User: The target is the ribonuclease P protein component from Bacillota: MEKKGRITKNSEYQQVFQHGKSVASRGLVLIMLKNNANGNRTGFITSKKIGNAVIRNRVKRLLRETYKMYAADLATGYDLVFVARRPAAGFDFKQAAAEMRRVLQRGGLFTV

The starting nanobody, numbered sequentially along its chain, is: EVQLVESGGGLVQAGGSLRLSCVASGIGSDLFFMAWYRQPPGNERDWVATIIDDLIYYADSVKGRFTVSRDNAKNTLYLQMNSLEPEDTATYYCWDLLNQIWGQGTLVTVSS

Structure prediction before any mutation:
Amino acid sequence: MEKKGRITKNSEYQQVFQHGKSVASRGLVLIMLKNNANGNRTGFITSKKIGNAVIRNRVKRLLRETYKMYAADLATGYDLVFVARRPAAGFDFKQAAAEMRRVLQRGGLFTV
Amino acid sequence: EVQLVESGGGLVQAGGSLRLSCVASGIGSDLFFMAWYRQPPGNERDWVATIIDDLIYYADSVKGRFTVSRDNAKNTLYLQMNSLEPEDTATYYCWDLLNQIWGQGTLVTVSS
Repeated sequence: MEKKGRITKNSEYQQVFQHGKSVASRGLVLIMLKNNANGNRTGFITSKKIGNAVIRNRVKRLLRETYKMYAADLATGYDLVFVARRPAAGFDFKQAAAEMRRVLQRGGLFTV
Repeated sequence: EVQLVESGGGLVQAGGSLRLSCVASGIGSDLFFMAWYRQPPGNERDWVATIIDDLIYYADSVKGRFTVSRDNAKNTLYLQMNSLEPEDTATYYCWDLLNQIWGQGTLVTVSS
């Protein structure tokens, strides 16, 4: 699978951190920065305090998959960075999807 | 409301060291997503470092010389500055991304 639509460079993450606007929920932080591209790019961050590597990879996968559920309904032209908070370690899929929807809604990203 | 108070600035000769503190207080102050910025005299604020939980990122100009740390028991963020240069002269600010609040700043002057 191609890695299109992913933030890959540290400098790009730092631009989002420095200049982006943030919204948060119990288990998730979203930072948003308008980009000069035609689509959205995403990044997913977990710290070691979330858990071991297995847990961190599971959380990243949940966030990626639940983002995909909503991606077609979003405004485009943003770099979007999602930071997992500790409650995310315990999310099942339905909980992750609800948290994802909540931060995307709070960010004003839904077009419909 | 969250409040941030920086301290530890002062006059130091080139090659010297200083440690800055940023004490957070108020409901909601947990230092999860924090940053250090600096504003040289007559210039815009520049990014110095970011800490997200246990992940730390540095600007290239300070990498290897500056170290961020946190003491959660004291609700305090630190910036250890070594091998200081005159170009490091600035007012240093801490910033809390989630609460969207800046400290008042602490002046660092590095003389040659």

Reply: All structures and binding outcomes here are computed by a model, not measured.

User: What happens on swapping the nanobody's tyrosine 57 to isoleucine?

Reply: Tyr57, in CDR2, rests against Gln14 and Phe17 on a target helix. Predicted binding is weaker, so the starting design remains the parent sequence. The mutant cannot be placed reliably; the ring may help seat this version of the binder.

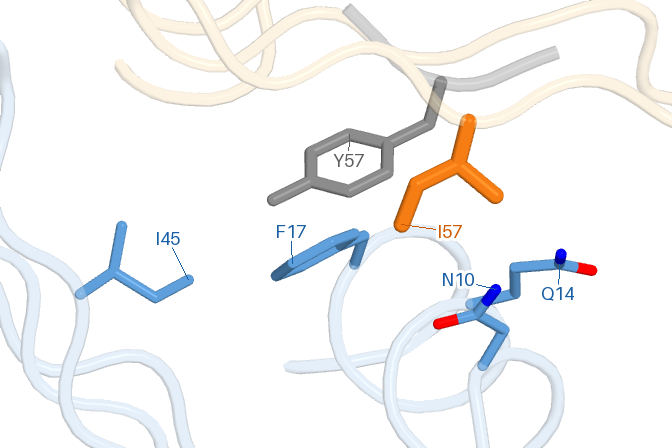
Tyrosine 57 to isoleucine near target Gln14 and Phe17, with the old side chain gray, the new one orange and target residues blue. Dashes in these pictures mark polar contacts in a single prediction; a bond that most other predictions lack is treated as absent in the text.

User: How about threonine 50 to serine with isoleucine 52 to tyrosine?

Reply: In CDR2, Thr50 grazes target Gln14 and Phe17, while Ile52 packs against Phe17. This mutant is a poorer predicted binder and is dropped. Its placement is uncertain. Tyrosine might crowd the site, but either swap could be responsible.

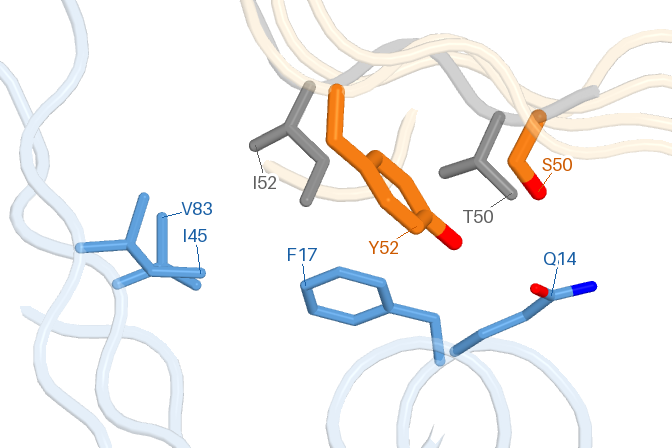
Threonine 50 to serine and isoleucine 52 to tyrosine, near target Gln14, Phe17, Ile45 and Val83.

User: And leucine 98 to valine with glutamine 100 to histidine?

Reply: Both lie in CDR3, where Leu98 contacts target Val29 and Gln100 brushes target Ser22. Predicted affinity is higher, and this becomes the parent sequence. Val98 packs against target Arg85, and His100 hydrogen bonds to the backbone and side chain of Ser22. Binder Phe33 also moves from target Phe17 to Val29. Anchoring at Ser22 plausibly helps, though the swaps' effects cannot be separated.

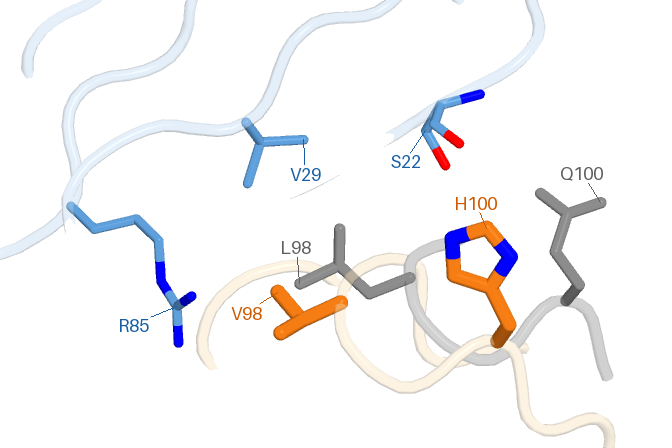
Leucine 98 to valine and glutamine 100 to histidine, beside target Ser22, Val29 and Arg85.

User: What about phenylalanine 33 to tryptophan with aspartate 54 to serine?

Reply: Phe33, in CDR1, lies on the target's hydrophobic strand residues Val29, Ile31 and Val83. Asp54, in CDR2, touches target Lys48 and hydrogen bonds to its backbone. The modelled interaction gets much weaker, and the parent sequence stays. No dependable pose emerges. Tryptophan may be too bulky, or the acid may be missed beside the target's lysines.

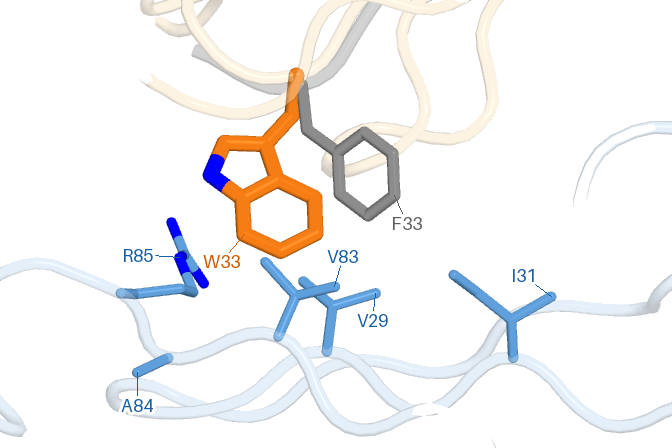
Phenylalanine 33 to tryptophan, overlaid on the parent pose, with target Val29, Ile31 and Val83.

User: Suppose we swap leucine 55 to glycine and tyrosine 58 to asparagine?

Reply: In CDR2, Leu55 leans on target Ser47, and Tyr58 hydrogen bonds through its backbone to target Gln14. The mutant comes out far behind in the prediction and is discarded. It has no trustworthy placement, though glycine could both remove packing and loosen the loop.

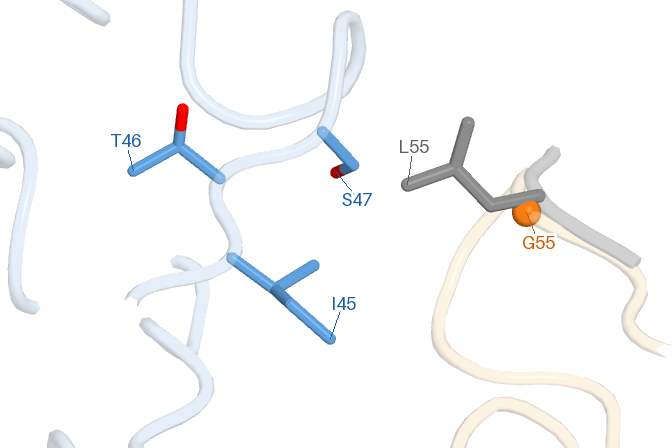
Leucine 55 to glycine, beside target Ile45, Thr46 and Ser47.

User: What does aspartate 53 to tyrosine do alongside valine 98 to glutamine?

Reply: Asp53 hydrogen bonds to target Ser47 and contacts Lys49, while Val98 touches target Arg85. Predicted affinity is much lower, so neither swap is kept. Tyr53 reaches target Arg85 and Arg86, and Gln98 hydrogen bonds to Arg85, but binder Asp54 loses target Lys48. The new contacts may not make up for removing a negative charge from such basic surroundings.

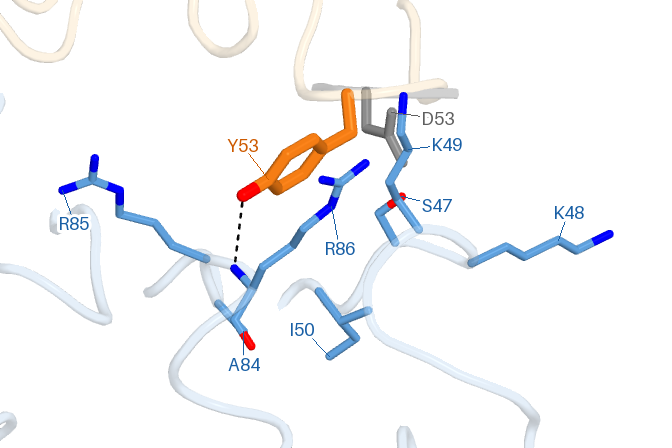
Aspartate 53 to tyrosine, among target Ser47, Lys49, Arg85 and Arg86.

User: And tyrosine 58 to histidine alone?

Reply: Tyr58 meets target Gln14 through its backbone. Predicted binding is essentially unchanged, and the parent sequence stands. His58 makes the same hydrogen bond, probably because it needs no particular side chain.

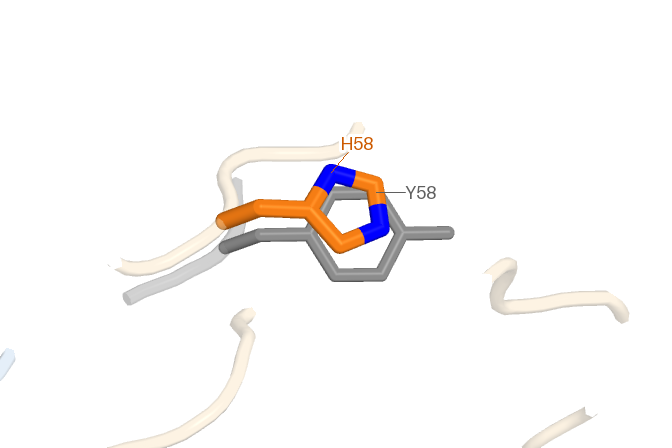
Tyrosine 58 to histidine, with no target residue close enough to draw.

User: What about threonine 50 to serine with histidine 100 to leucine?

Reply: Thr50 now packs against target Phe17, and His100 hydrogen bonds to target Ser22. This is a much poorer predicted binder and is set aside. Ser50, lacking threonine's methyl group, only grazes Phe17. Leu100 still touches Ser22, but its side chain cannot hydrogen bond. Either loss could matter.

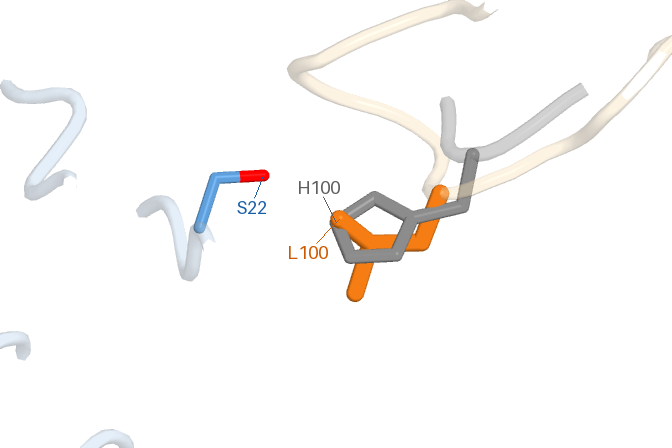
Histidine 100 to leucine, next to target Ser22.

User: How does phenylalanine 33 to tyrosine fare?

Reply: Phe33 covers target Val29, Ile31 and Val83. Predicted binding is stronger, and Tyr33 enters the parent sequence. It keeps Val29 and Val83 and trades Ile31 for Arg85. Elsewhere, binder Asp46 gains a hydrogen bond to target Gln18, and binder Val98 meets target Ala24. A ring with a polar tip seems to suit this border between hydrophobic and charged surface.

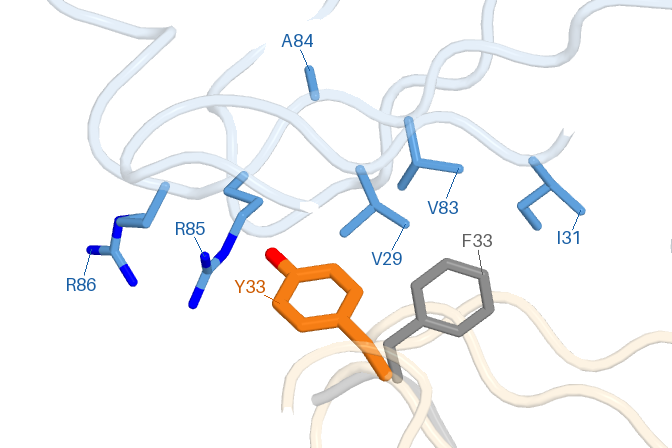
Phenylalanine 33 to tyrosine, with target Val29, Ile31, Val83 and Arg85.

User: What if we swap aspartate 54 to glycine and leucine 55 to methionine?

Reply: Asp54 holds the backbone of target Lys48, and Leu55 touches target Ser47. The modelled interaction gets far weaker, so the mutant is dropped. Met55 spreads across target Ile45, Thr46 and Ser47, but Gly54 makes no lasting contact. Binder Arg70 also sits close to target Lys49, so removing the acid may leave repulsion between positive charges unbalanced.

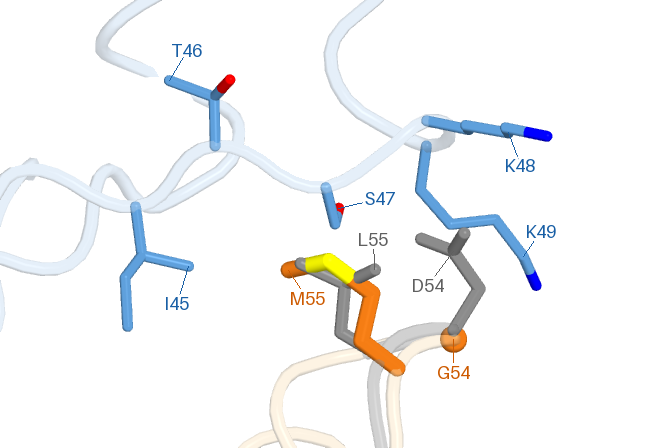
Aspartate 54 to glycine and leucine 55 to methionine, along target Ile45 through Lys49.

User: And isoleucine 52 to leucine with asparagine 99 to arginine?

Reply: Ile52 now sits against target Ile45 and Val83, while Asn99, in CDR3, has no consistent target contact. The mutant comes out far ahead in the prediction and becomes the parent sequence. Leu52 bridges target Phe17 and Val83, and binder Leu97 regains packing on target Ser22, although binder Asp53 and Asp54 lose their earlier hydrogen bonds. Leucine's branching may fit better between helix and strand. Arg99 makes no steady contact, but an indirect contribution remains possible.

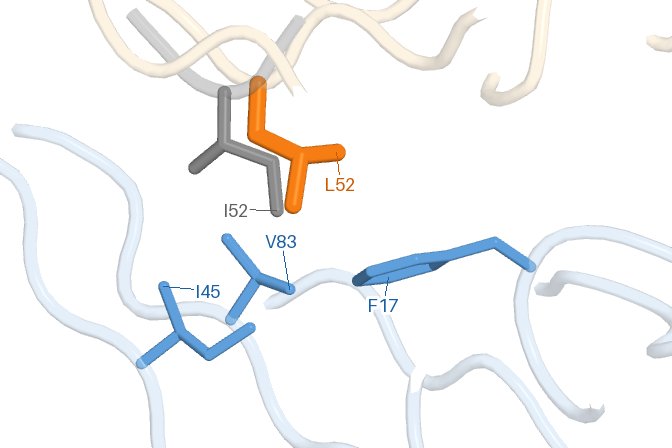
Isoleucine 52 to leucine, among target Phe17, Ile45 and Val83.

User: What about leucine 55 to tyrosine with valine 98 to tyrosine?

Reply: Leu55 contacts target Ser47, and Val98 rests on target Ala24. Predicted affinity is far lower, and both swaps are rejected. The model finds no convincing arrangement, perhaps because one or both sites lack room for a large ring.

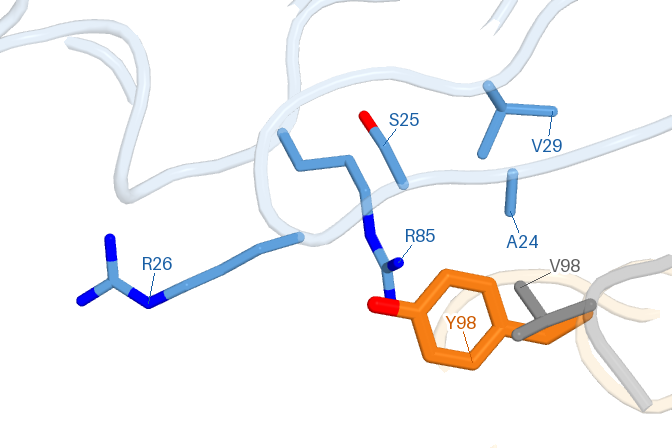
Valine 98 to tyrosine, overlaid on the parent pose, near target Ala24, Val29 and Arg85.

User: How about phenylalanine 32 to leucine with leucine 52 to isoleucine?

Reply: Phe32, in CDR1, only skims target Arg86, while Leu52 spans target Phe17 and Val83. Predicted binding is weaker, leaving the parent sequence in place. Leu32 stays peripheral, and Ile52 gives up Phe17 for Ile45. Since Arg99 is still present, this supports a role for Leu52, though the swap at 32 prevents a clean test.

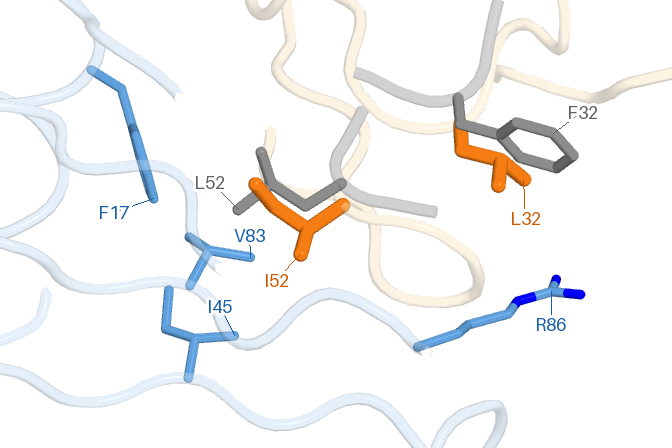
Phenylalanine 32 to leucine and leucine 52 to isoleucine, with target Phe17, Ile45, Val83 and Arg86.

User: And tyrosine 33 to phenylalanine with tyrosine 57 to glutamate?

Reply: Tyr33 packs against target Val29 and Arg85, and Tyr57 against target Phe17. The mutant is a far poorer predicted binder and is not kept. Those contacts survive, but binder Asp46 and Asp60 lose their hydrogen bonds to target Gln18 and Gln14, respectively. Undoing the earlier gain at 33 probably contributes, and a charge beside Phe17 may add to the cost.

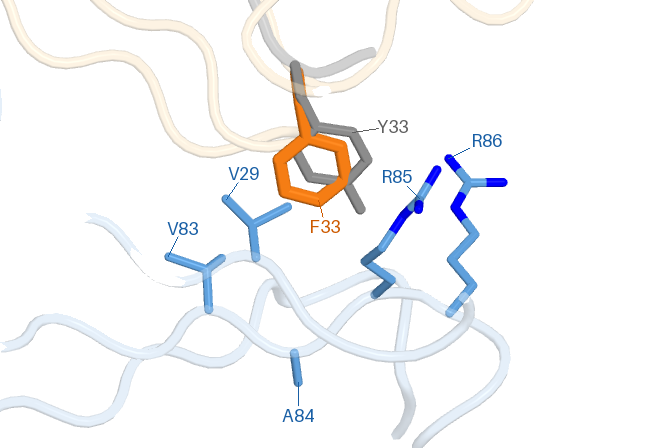
Tyrosine 33 to phenylalanine, near target Val29, Val83 and Arg85.

User: What happens with aspartate 54 to leucine and leucine 97 to serine?

Reply: Asp54 now hydrogen bonds to target Ser47 and touches Lys49. Leu97, in CDR3, packs on target Ser22 and Ile31, with a backbone hydrogen bond to Ser22. The modelled interaction gets much weaker, and the parent sequence stays. The binder shifts, leaving Leu54 against target Lys48 and Ser97 with only the backbone bond. Losing a polar anchor and hydrophobic packing together may unseat it.

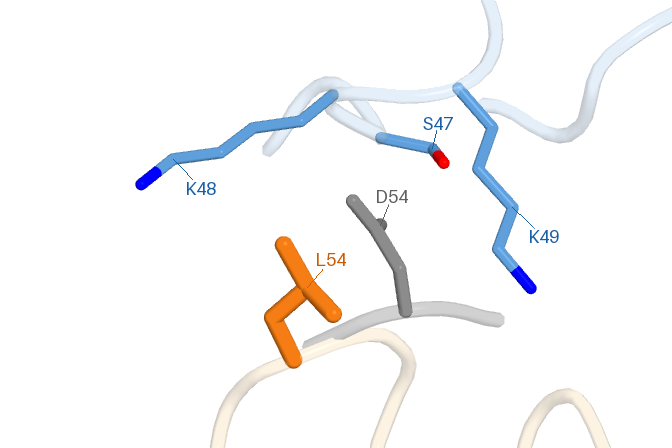
Aspartate 54 to leucine, beside target Ser47, Lys48 and Lys49.

User: What does tyrosine 57 to isoleucine do in this parent sequence?

Reply: Here Tyr57 packs only against target Phe17. Predicted affinity is about the same, so Tyr57 stays. Ile57 preserves that contact, and binder Asp60 gains a hydrogen bond to target Asn10. The same swap weakened predicted binding in the starting design, which suggests that the ring matters less once the surrounding interface has changed.

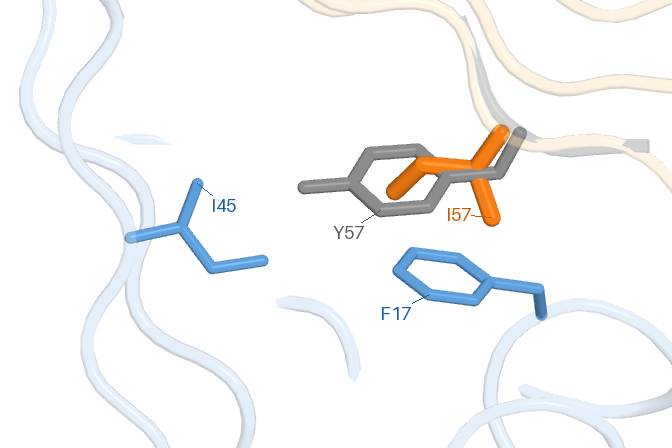
Tyrosine 57 to isoleucine, near target Phe17 and Ile45.

User: And aspartate 54 to leucine with tyrosine 57 to arginine?

Reply: Asp54 engages target Ser47 and Lys49, while Tyr57 lies on target Phe17. This mutant comes out far behind in the prediction and is discarded. Leu54 touches Lys49 but loses the hydrogen bond to Ser47, and Arg57 still reaches Phe17. Both swaps make the binder more positive, which probably suits this basic target poorly.

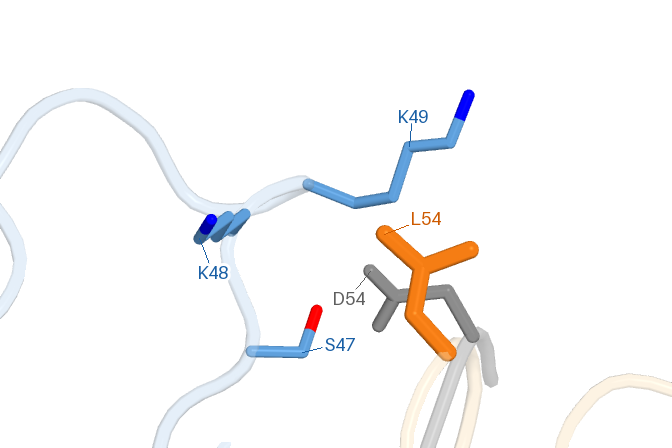
Aspartate 54 to leucine, with target Ser47, Lys48 and Lys49.

User: Which design is best overall?

Reply: The one carrying Tyr33, Leu52, Val98, Arg99 and His100. Its interface is confidently modelled, and its predicted binding is much stronger than the starting design's: EVQLVESGGGLVQAGGSLRLSCVASGIGSDLFYMAWYRQPPGNERDWVATILDDLIYYADSVKGRFTVSRDNAKNTLYLQMNSLEPEDTATYYCWDLVRHIWGQGTLVTVSS

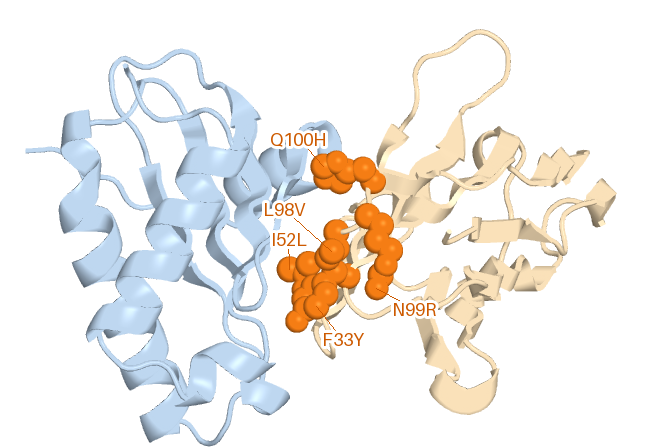
The final complex, with the target pale blue, the binder pale orange and side chains that differ from the start as orange spheres.

User: What does this target want from a binder?

Reply: The predictions favor hydrophobic packing around target Phe17, supplied by binder Trp47, Thr50, Leu52 and Tyr57, with Leu52 also reaching target Val83. Isoleucine can serve at 57 in the later design. Binder Tyr37, Asp46, Asp60 and the backbone of 58 hydrogen bond to the same target helix.

On the target's strands, they favor tyrosine at binder position 33, between target Val29 and Arg85, along with Leu97 on target Ile31, compact Val98 on target Ala24, and a hydrogen-bonding His100 at target Ser22. Near target Ser47, Lys49 and Arg86, they favor acidic Asp53 and Asp54, with Leu55 alongside.

Avoid removing those acids, since every mutant that does so has much weaker predicted binding. Larger rings at 33, 52, 55 or 98 and charges at 57 also look unfavorable. All these warnings come from paired swaps, so the blame on any single position remains an inference.